# Mutations in a minibinder against a universal stress protein

The target was a universal stress protein from a candidate division WOR-3 bacterium.

Target sequence: MIQRILLAINDPTRFRTIARWTIELAASCSAHLLVVYFLPDGNLMANISQTELKNKKIRKNSSQEEIAWQVLYHIEDEAFEQNVRISLIIETGEQFERLKELCNSYQIDLLVVSAESSQNVEKLIQYSPKPVIFFKSDKEV

Starting binder: NEVEFDDDADFIIIIASRDEELLQELLEFLKRLLEIFPDEDFEIEIRIVDDDGGIETPKLKRKRRRRR

In silico complex, binder last:
Amino acid sequence: MIQRILLAINDPTRFRTIARWTIELAASCSAHLLVVYFLPDGNLMANISQTELKNKKIRKNSSQEEIAWQVLYHIEDEAFEQNVRISLIIETGEQFERLKELCNSYQIDLLVVSAESSQNVEKLIQYSPKPVIFFKSDKEV
Amino acid sequence: NEVEFDDDADFIIIIASRDEELLQELLEFLKRLLEIFPDEDFEIEIRIVDDDGGIETPKLKRKRRRRR
């Protein structure tokens, strides 16, 4: 029986279809939907510091959290329209390990992730004791 | 080296689980979801996961194309 579904998002340009799909699934199961957004690694910002060191880079770091909340609130609005209970989470750090911790802490029954990262697919198949749905989209606006 | 997707689908869903009964339940939900998204090409691949390394990929019925 599926009571709690965790959806993992890390791409602000490719989340709408997977989120809508997951909300419909949660509604069909009468499940609580938890959505986690993973912020980018801070080391990526250091790698591009040579490009422009000015306020743009500092704003880019602040914009990442603002973007995360914009994505999460969009998903929340859609969940509300379908009477799906939803919880929103922002995480940092290593995505694979944090997903395992979240699944245990919130007693997740089903994990939904984007298949855009090959690292997630292979590790999650091998390590996850819970069912995992991998969603891949070649075309999404 | 990589996961191969044979079809020209717009969206691909891979389900991996050790629990075959849950997979059947999910398939019923997925069939209903496909009716809600009739204009998009989906391919669904099912992977049943063994305890160690073995992955069985049962052949799933091909998705239906809805072209207008």

All structures and binding outcomes here were predicted by computation, and none came from an experiment.

## Step 1: Ile13 to Gln, Arg18 to Thr, Leu26 to Val

With Ile13 to Gln, Arg18 to Thr and Leu26 to Val, the binder was less likely to bind, by the model. In the starting design, which remained the current lead, Ile13 on the first strand lay against target Trp21 and Phe135, and Leu26 on the helix against target Ile2 and Leu110. Loop residue Arg18 only grazed the target. The variant could not be placed reliably, so weaker hydrophobic packing was only a possible explanation.

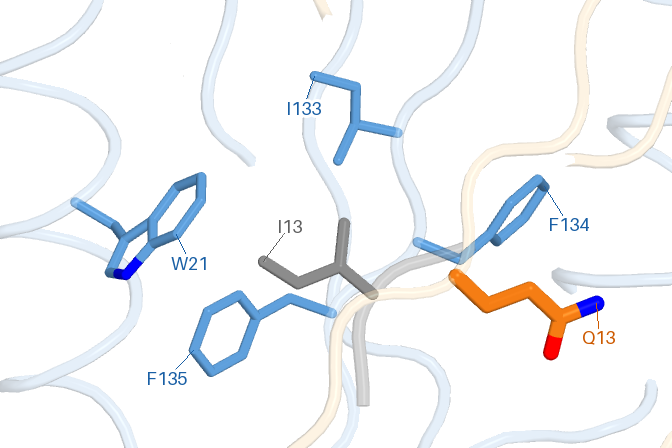
Ile13 to Gln, overlaid on the earlier pose near target Trp21 and Phe135, with the old side chain gray, the new one orange and target residues blue. The close-ups each come from a single predicted structure, whose polar contacts are dashed; the text counts only contacts that most of the models share.

## Step 2: Leu30 to Ser

Leu30 to Ser was expected to enhance affinity and became the current lead. Both side chains touched target Trp21 from the helix, while the variant added a hydrogen bond from binder Gly53 to target Gln126. The smaller residue may have let the helix settle more comfortably beside the bulky indole ring.

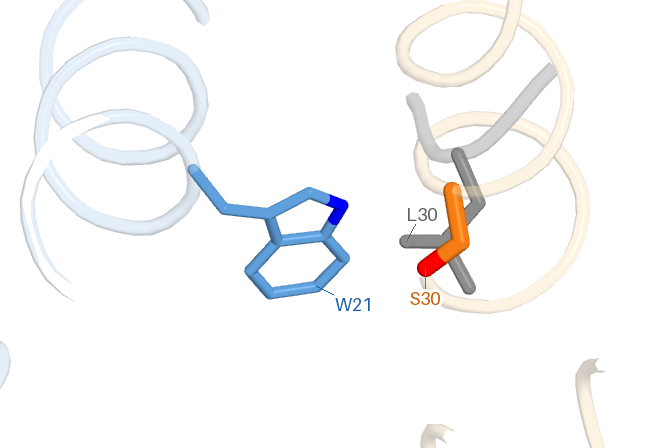
Leu30 to Ser beside target Trp21.

## Step 3: Phe11 to Ile, Ile12 to Asn, Arg18 to Lys

The calculation favored Phe11 to Ile, Ile12 to Asn and Arg18 to Lys together, and all were carried forward. On the strand, Ile11 kept the contact with target Phe135 but not those with Thr17 and Ser137. Asn12 preserved the backbone pairing with target Lys136, which needs no particular side chain. Lys18 lost the arginine's hydrogen bond to target Gln126. Binder Phe37 now reached target Thr17, but the contacts did not clearly explain the gain.

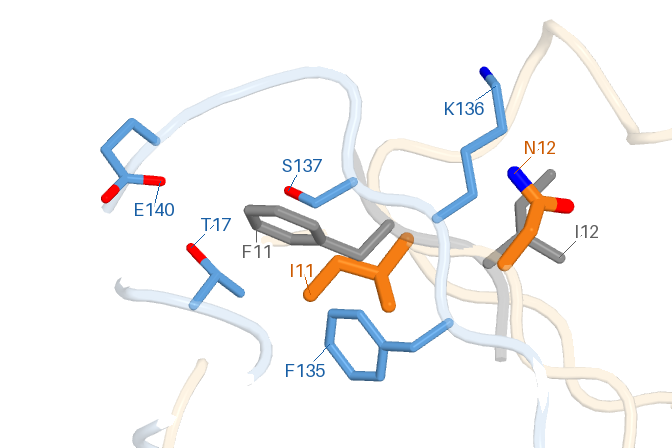
Phe11 to Ile and Ile12 to Asn near target Thr17, Phe135, Lys136 and Ser137.

## Step 4: Phe37 to Ile

Phe37 to Ile was expected to reduce affinity and was dropped. From the loop after the helix, the phenyl ring had covered target Thr17, Arg20 and Trp21, whereas isoleucine reached only Trp21. A shorter, beta-branched side chain probably fitted this patch less well.

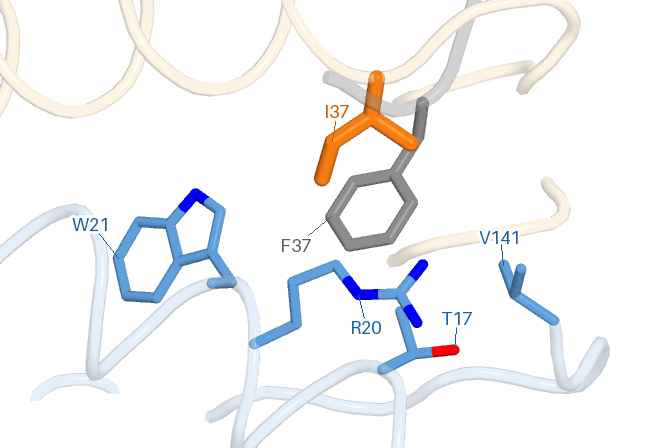
Phe37 to Ile near target Thr17, Arg20 and Trp21.

## Step 5: Val3 to His

Val3 to His was disfavored by the calculation and was not kept. Near the binder's N-terminus, valine had rested on target Val121 and Glu122, but histidine found no lasting contact. This suggested that the site suited a compact, nonpolar group better than a polar ring.

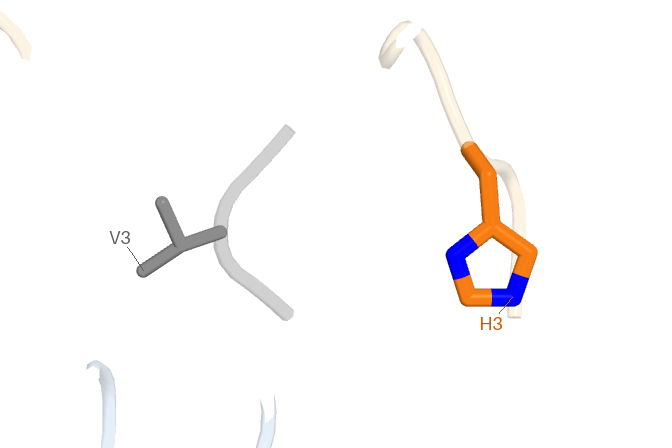
Val3 to His, with the earlier binder overlaid on the new pose and no target residue near enough to show.

## Step 6: Glu2 to Gly, Leu22 to Lys, Phe37 to Tyr

Combining Glu2 to Gly, Leu22 to Lys and Phe37 to Tyr made binding less likely in the model, so the current lead stood. Position 2 barely met the target either way. On the helix, Lys22 gave up leucine's nonpolar contact with target Pro131. Tyr37 hydrogen-bonded to the backbone of target Trp21 and touched Glu24, but left Thr17 and Arg20. Either loss could have contributed.

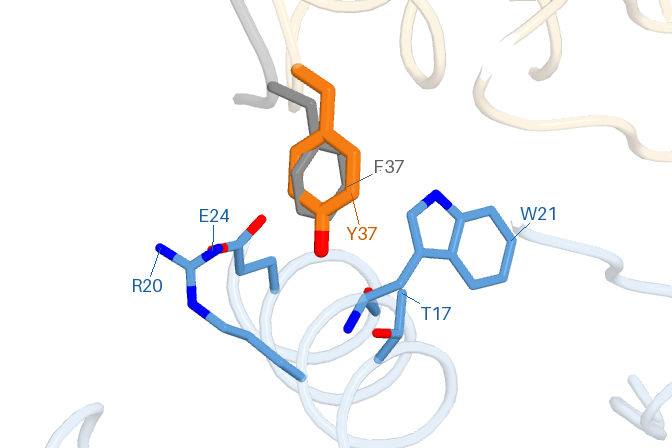
Phe37 to Tyr near target Thr17, Arg20, Trp21 and Glu24, with the earlier binder overlaid on the new pose.

## Step 7: Lys18 to Asp, Phe37 to Ile

Lys18 to Asp with Phe37 to Ile was expected to reduce affinity sharply and was discarded. Neither residue at position 18 engaged the target steadily. Ile37 lost all the ring's contacts, and binder Leu33 came away from target Leu25. The penalty was larger than for Ile37 alone, so the charge reversal may have added an indirect cost.

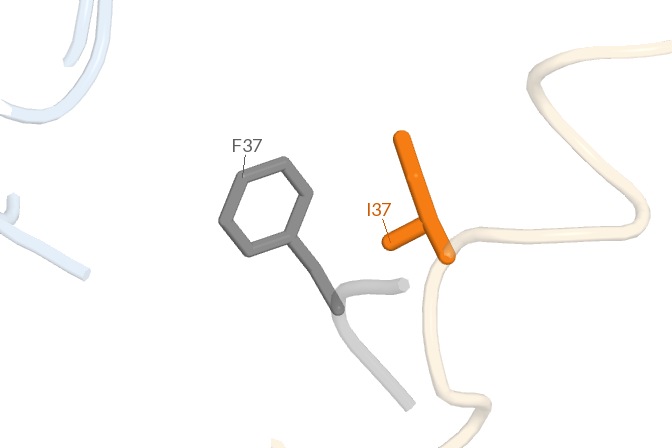
Phe37 to Ile, with the earlier binder overlaid on the new pose and no target residue within drawing range.

## Step 8: Asp7 to Ala, Ser30 to Gln

The calculation disfavored Asp7 to Ala with Ser30 to Gln, and neither was retained. Light contacts from loop residue Asp7 to target Asp138 and from Ser30 to target Trp21 disappeared. Binder Leu33 also left target Glu24 and Leu25, possibly because the longer glutamine shifted the helix.

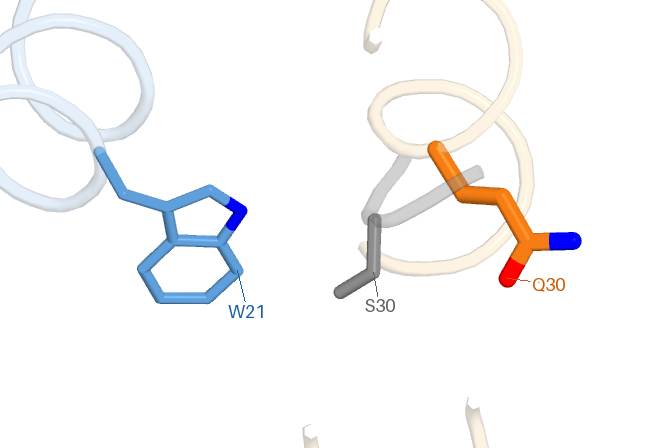
Ser30 to Gln beside target Trp21.

## Step 9: Leu26 to Ile

Leu26 to Ile made the binder much less likely to bind, by the model, and was rejected. Isoleucine kept the contact with target Leu110 and added Ile2, so the contacts did not explain the decline. Beta-branching, which helices tolerate less well, was a possible cause.

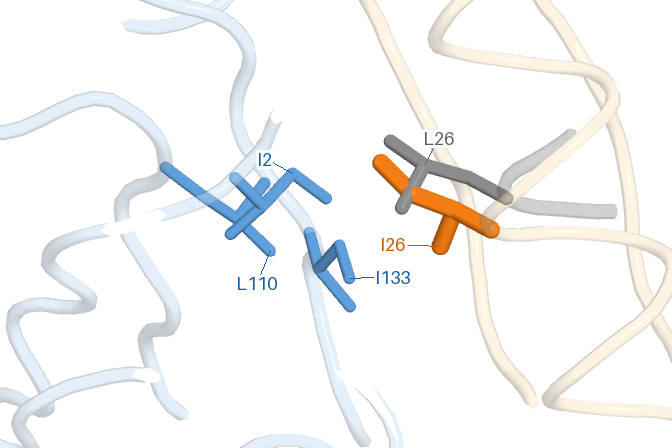
Leu26 to Ile near target Ile2, Leu110 and Ile133.

## Step 10: Ser17 to Gln, Leu26 to Trp, Phe29 to Leu

Together, Ser17 to Gln, Leu26 to Trp and Phe29 to Leu were strongly disfavored by the calculation and were set aside. Gln17 on the strand still touched target Pro131. Trp26 spread from target Leu110 to Ile2 and Pro131, perhaps displacing binder Leu22, which lost Pro131. On the helix, Leu29 kept target Leu25 but not Ser28. The individual effects could not be separated.

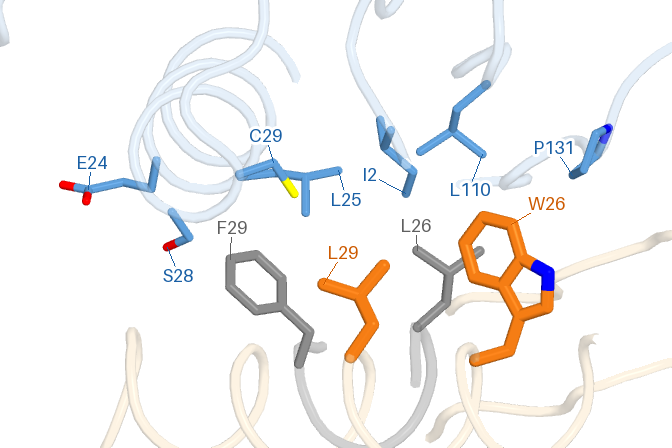
Leu26 to Trp and Phe29 to Leu near target Ile2, Leu25, Ser28, Leu110 and Pro131.

## Step 11: Ser17 to Asn, Glu40 to Asp

Ser17 to Asn with Glu40 to Asp left expected affinity about the same, and the current lead was kept. Asn17 met target Pro131 as serine had, and loop residue Asp40 lost only a glancing contact with target Lys139. Both positions appeared to tolerate these conservative mutations.

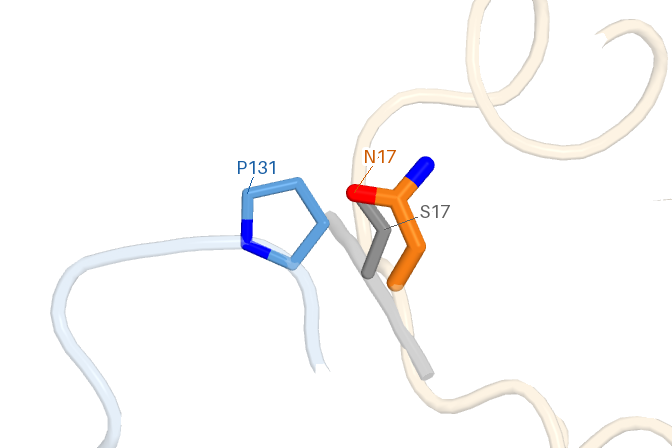
Ser17 to Asn beside target Pro131.

## Step 12: Ser17 to Gly, Phe37 to Leu

With Ser17 to Gly and Phe37 to Leu, the binder was about as likely to bind, by the model, and did not replace the current lead. Gly17 only brushed target Pro131, and Leu37 held none of the ring's contacts. New contacts from binder Pro38 to target Val141 and from binder Asp41 to target Lys139 may have compensated. An aromatic residue at position 37 therefore seemed not to be essential.

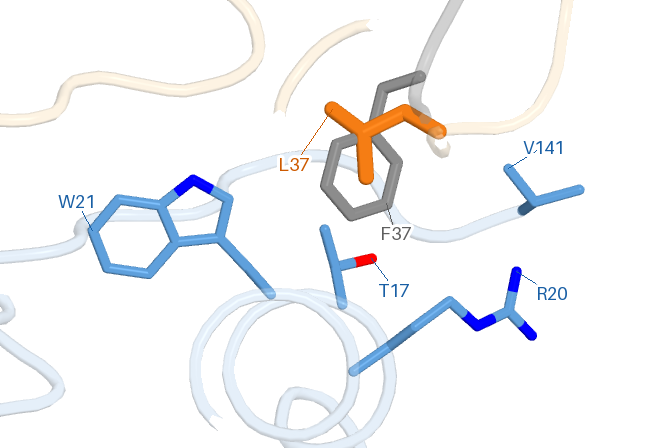
Phe37 to Leu near target Thr17, Arg20, Trp21 and Val141.

## Step 13: Leu26 to Met, Ser30 to Met

Leu26 to Met and Ser30 to Met were jointly expected to reduce affinity and were not adopted. Met26 reached target Ile133 as well as Leu110, and Met30 lay more fully against target Trp21. The added packing did not account for the result, although the longer side chains may have crowded the helix face.

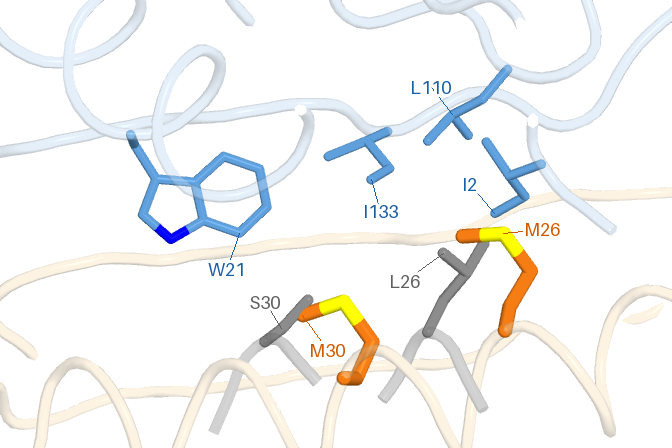
Leu26 to Met and Ser30 to Met near target Trp21, Leu110 and Ile133.

## Step 14: Glu2 to Lys, Phe29 to Met

Glu2 to Lys with Phe29 to Met was strongly favored by the calculation and became the current lead. Lys2, like the glutamate, only grazed target Glu122, but it replaced a like charge with an opposite one. Met29 stayed on target Leu25 and exchanged Ser28 for Cys29, while binder Leu34 gained target Trp21. A flexible methionine may have seated the helix better, though neither mutation was tested alone.

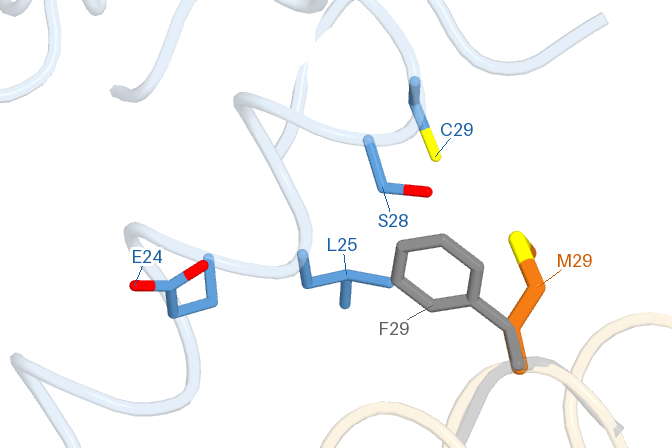
Phe29 to Met near target Leu25, Ser28 and Cys29.

## Step 15: Ala16 to Tyr, Ser30 to Met, Leu34 to Ala

A large drop in affinity was expected from Ala16 to Tyr, Ser30 to Met and Leu34 to Ala, and the set was dropped. Tyr16 kept its backbone pairing with target Val132 and its contact with Ile125. It also reached target Phe134, which binder Ile14 lost, suggesting competition for space along the strand. On the helix, Met30 added target Leu25, while Ala34 no longer reached target Trp21.

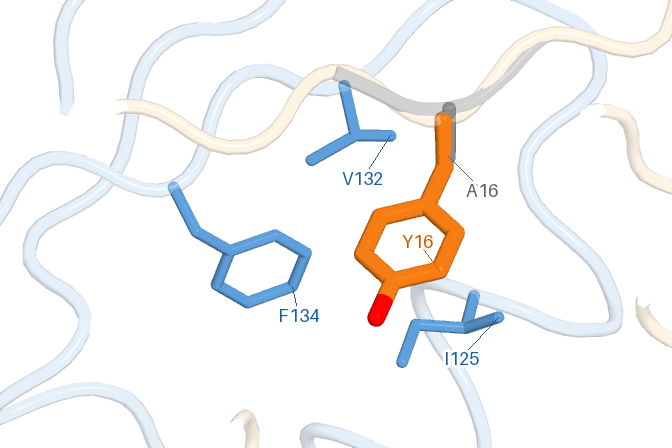
Ala16 to Tyr near target Ile125, Val132 and Phe134.

## Step 16: Phe37 to Ile, Glu43 to Lys

Phe37 to Ile with Glu43 to Lys made binding far less likely in the model, leaving the current lead in place. Ile37 lost target Arg20 and only skimmed Thr17, Trp21 and Val141, and binder Leu34 left target Trp21. Position 43, on the second strand, had no steady contact before or after. Poorer packing around target Trp21 was a plausible cause, though the charge reversal could also have mattered.

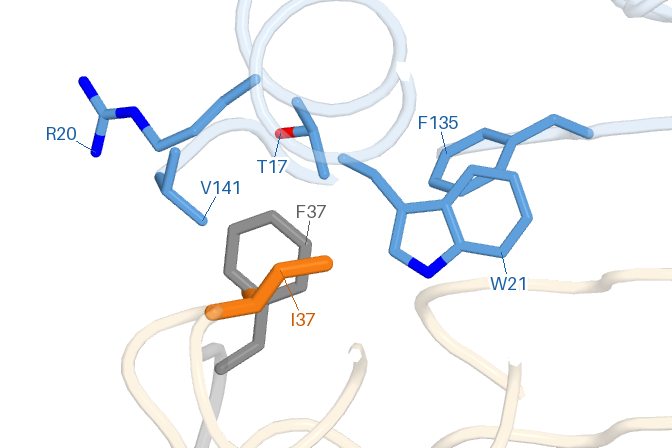
Phe37 to Ile near target Thr17, Arg20, Trp21 and Val141.

## Step 17: Ile11 to Pro, Leu33 to Asp

The calculation strongly disfavored Ile11 to Pro with Leu33 to Asp, and neither was kept. Pro11 lost target Phe135, and proline generally disrupts strands. On the helix, Leu33 had packed against target Trp21, Glu24 and Leu25. Asp33 hydrogen-bonded to target Ser28 and the Leu25 backbone, but left Trp21 and placed a negative charge beside Glu24. The new bonds apparently could not offset these costs.

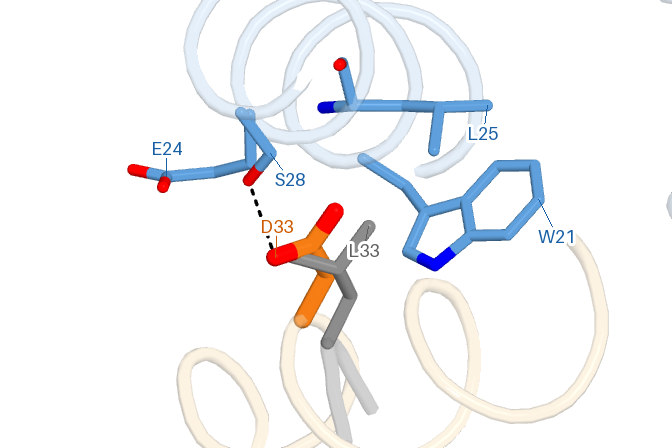
Leu33 to Asp near target Trp21, Glu24, Leu25 and Ser28.

## The final design

The best design came from step 14 and carried Glu2 to Lys, Phe11 to Ile, Ile12 to Asn, Arg18 to Lys, Phe29 to Met and Leu30 to Ser. By the model, it was far more likely to bind than the starting design, and its interface was predicted with confidence.

Final binder: NKVEFDDDADINIIIASKDEELLQELLEMSKRLLEIFPDEDFEIEIRIVDDDGGIETPKLKRKRRRRR

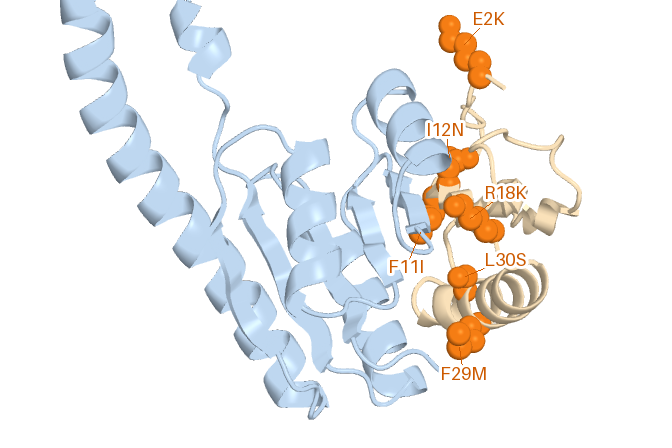
The final complex, with the target pale blue, the binder pale orange and side chains that differ from the start shown as orange spheres.

## What the predictions favored

The favored binder paired its backbone with the target from Val132 to Asp138, through Ala16, Ile14, Asn12 and Asp10. Nonpolar Ile11, Ile13 and Ile15 covered target Phe135, Trp21 and Ile133, while position 12 accepted a polar residue.

On the helix, the predictions favored leucines at positions 22, 26, 33 and 34, facing target Pro131, Leu110, Leu25 and Trp21, with a small serine at 30. Met29 against target Leu25 and Cys29 was favored in combination with Lys2. Compact Val3 suited target Val121. Phe37 suited the patch around target Trp21, although leucine was tolerated alongside Gly17.

The clearest mutations to avoid, each disfavored on its own, were isoleucine at binder position 26 or 37 and histidine at 3. Combined mutations also argued against proline or added bulk in the pairing strand, long side chains at 30, and charged residues at 22 or 33.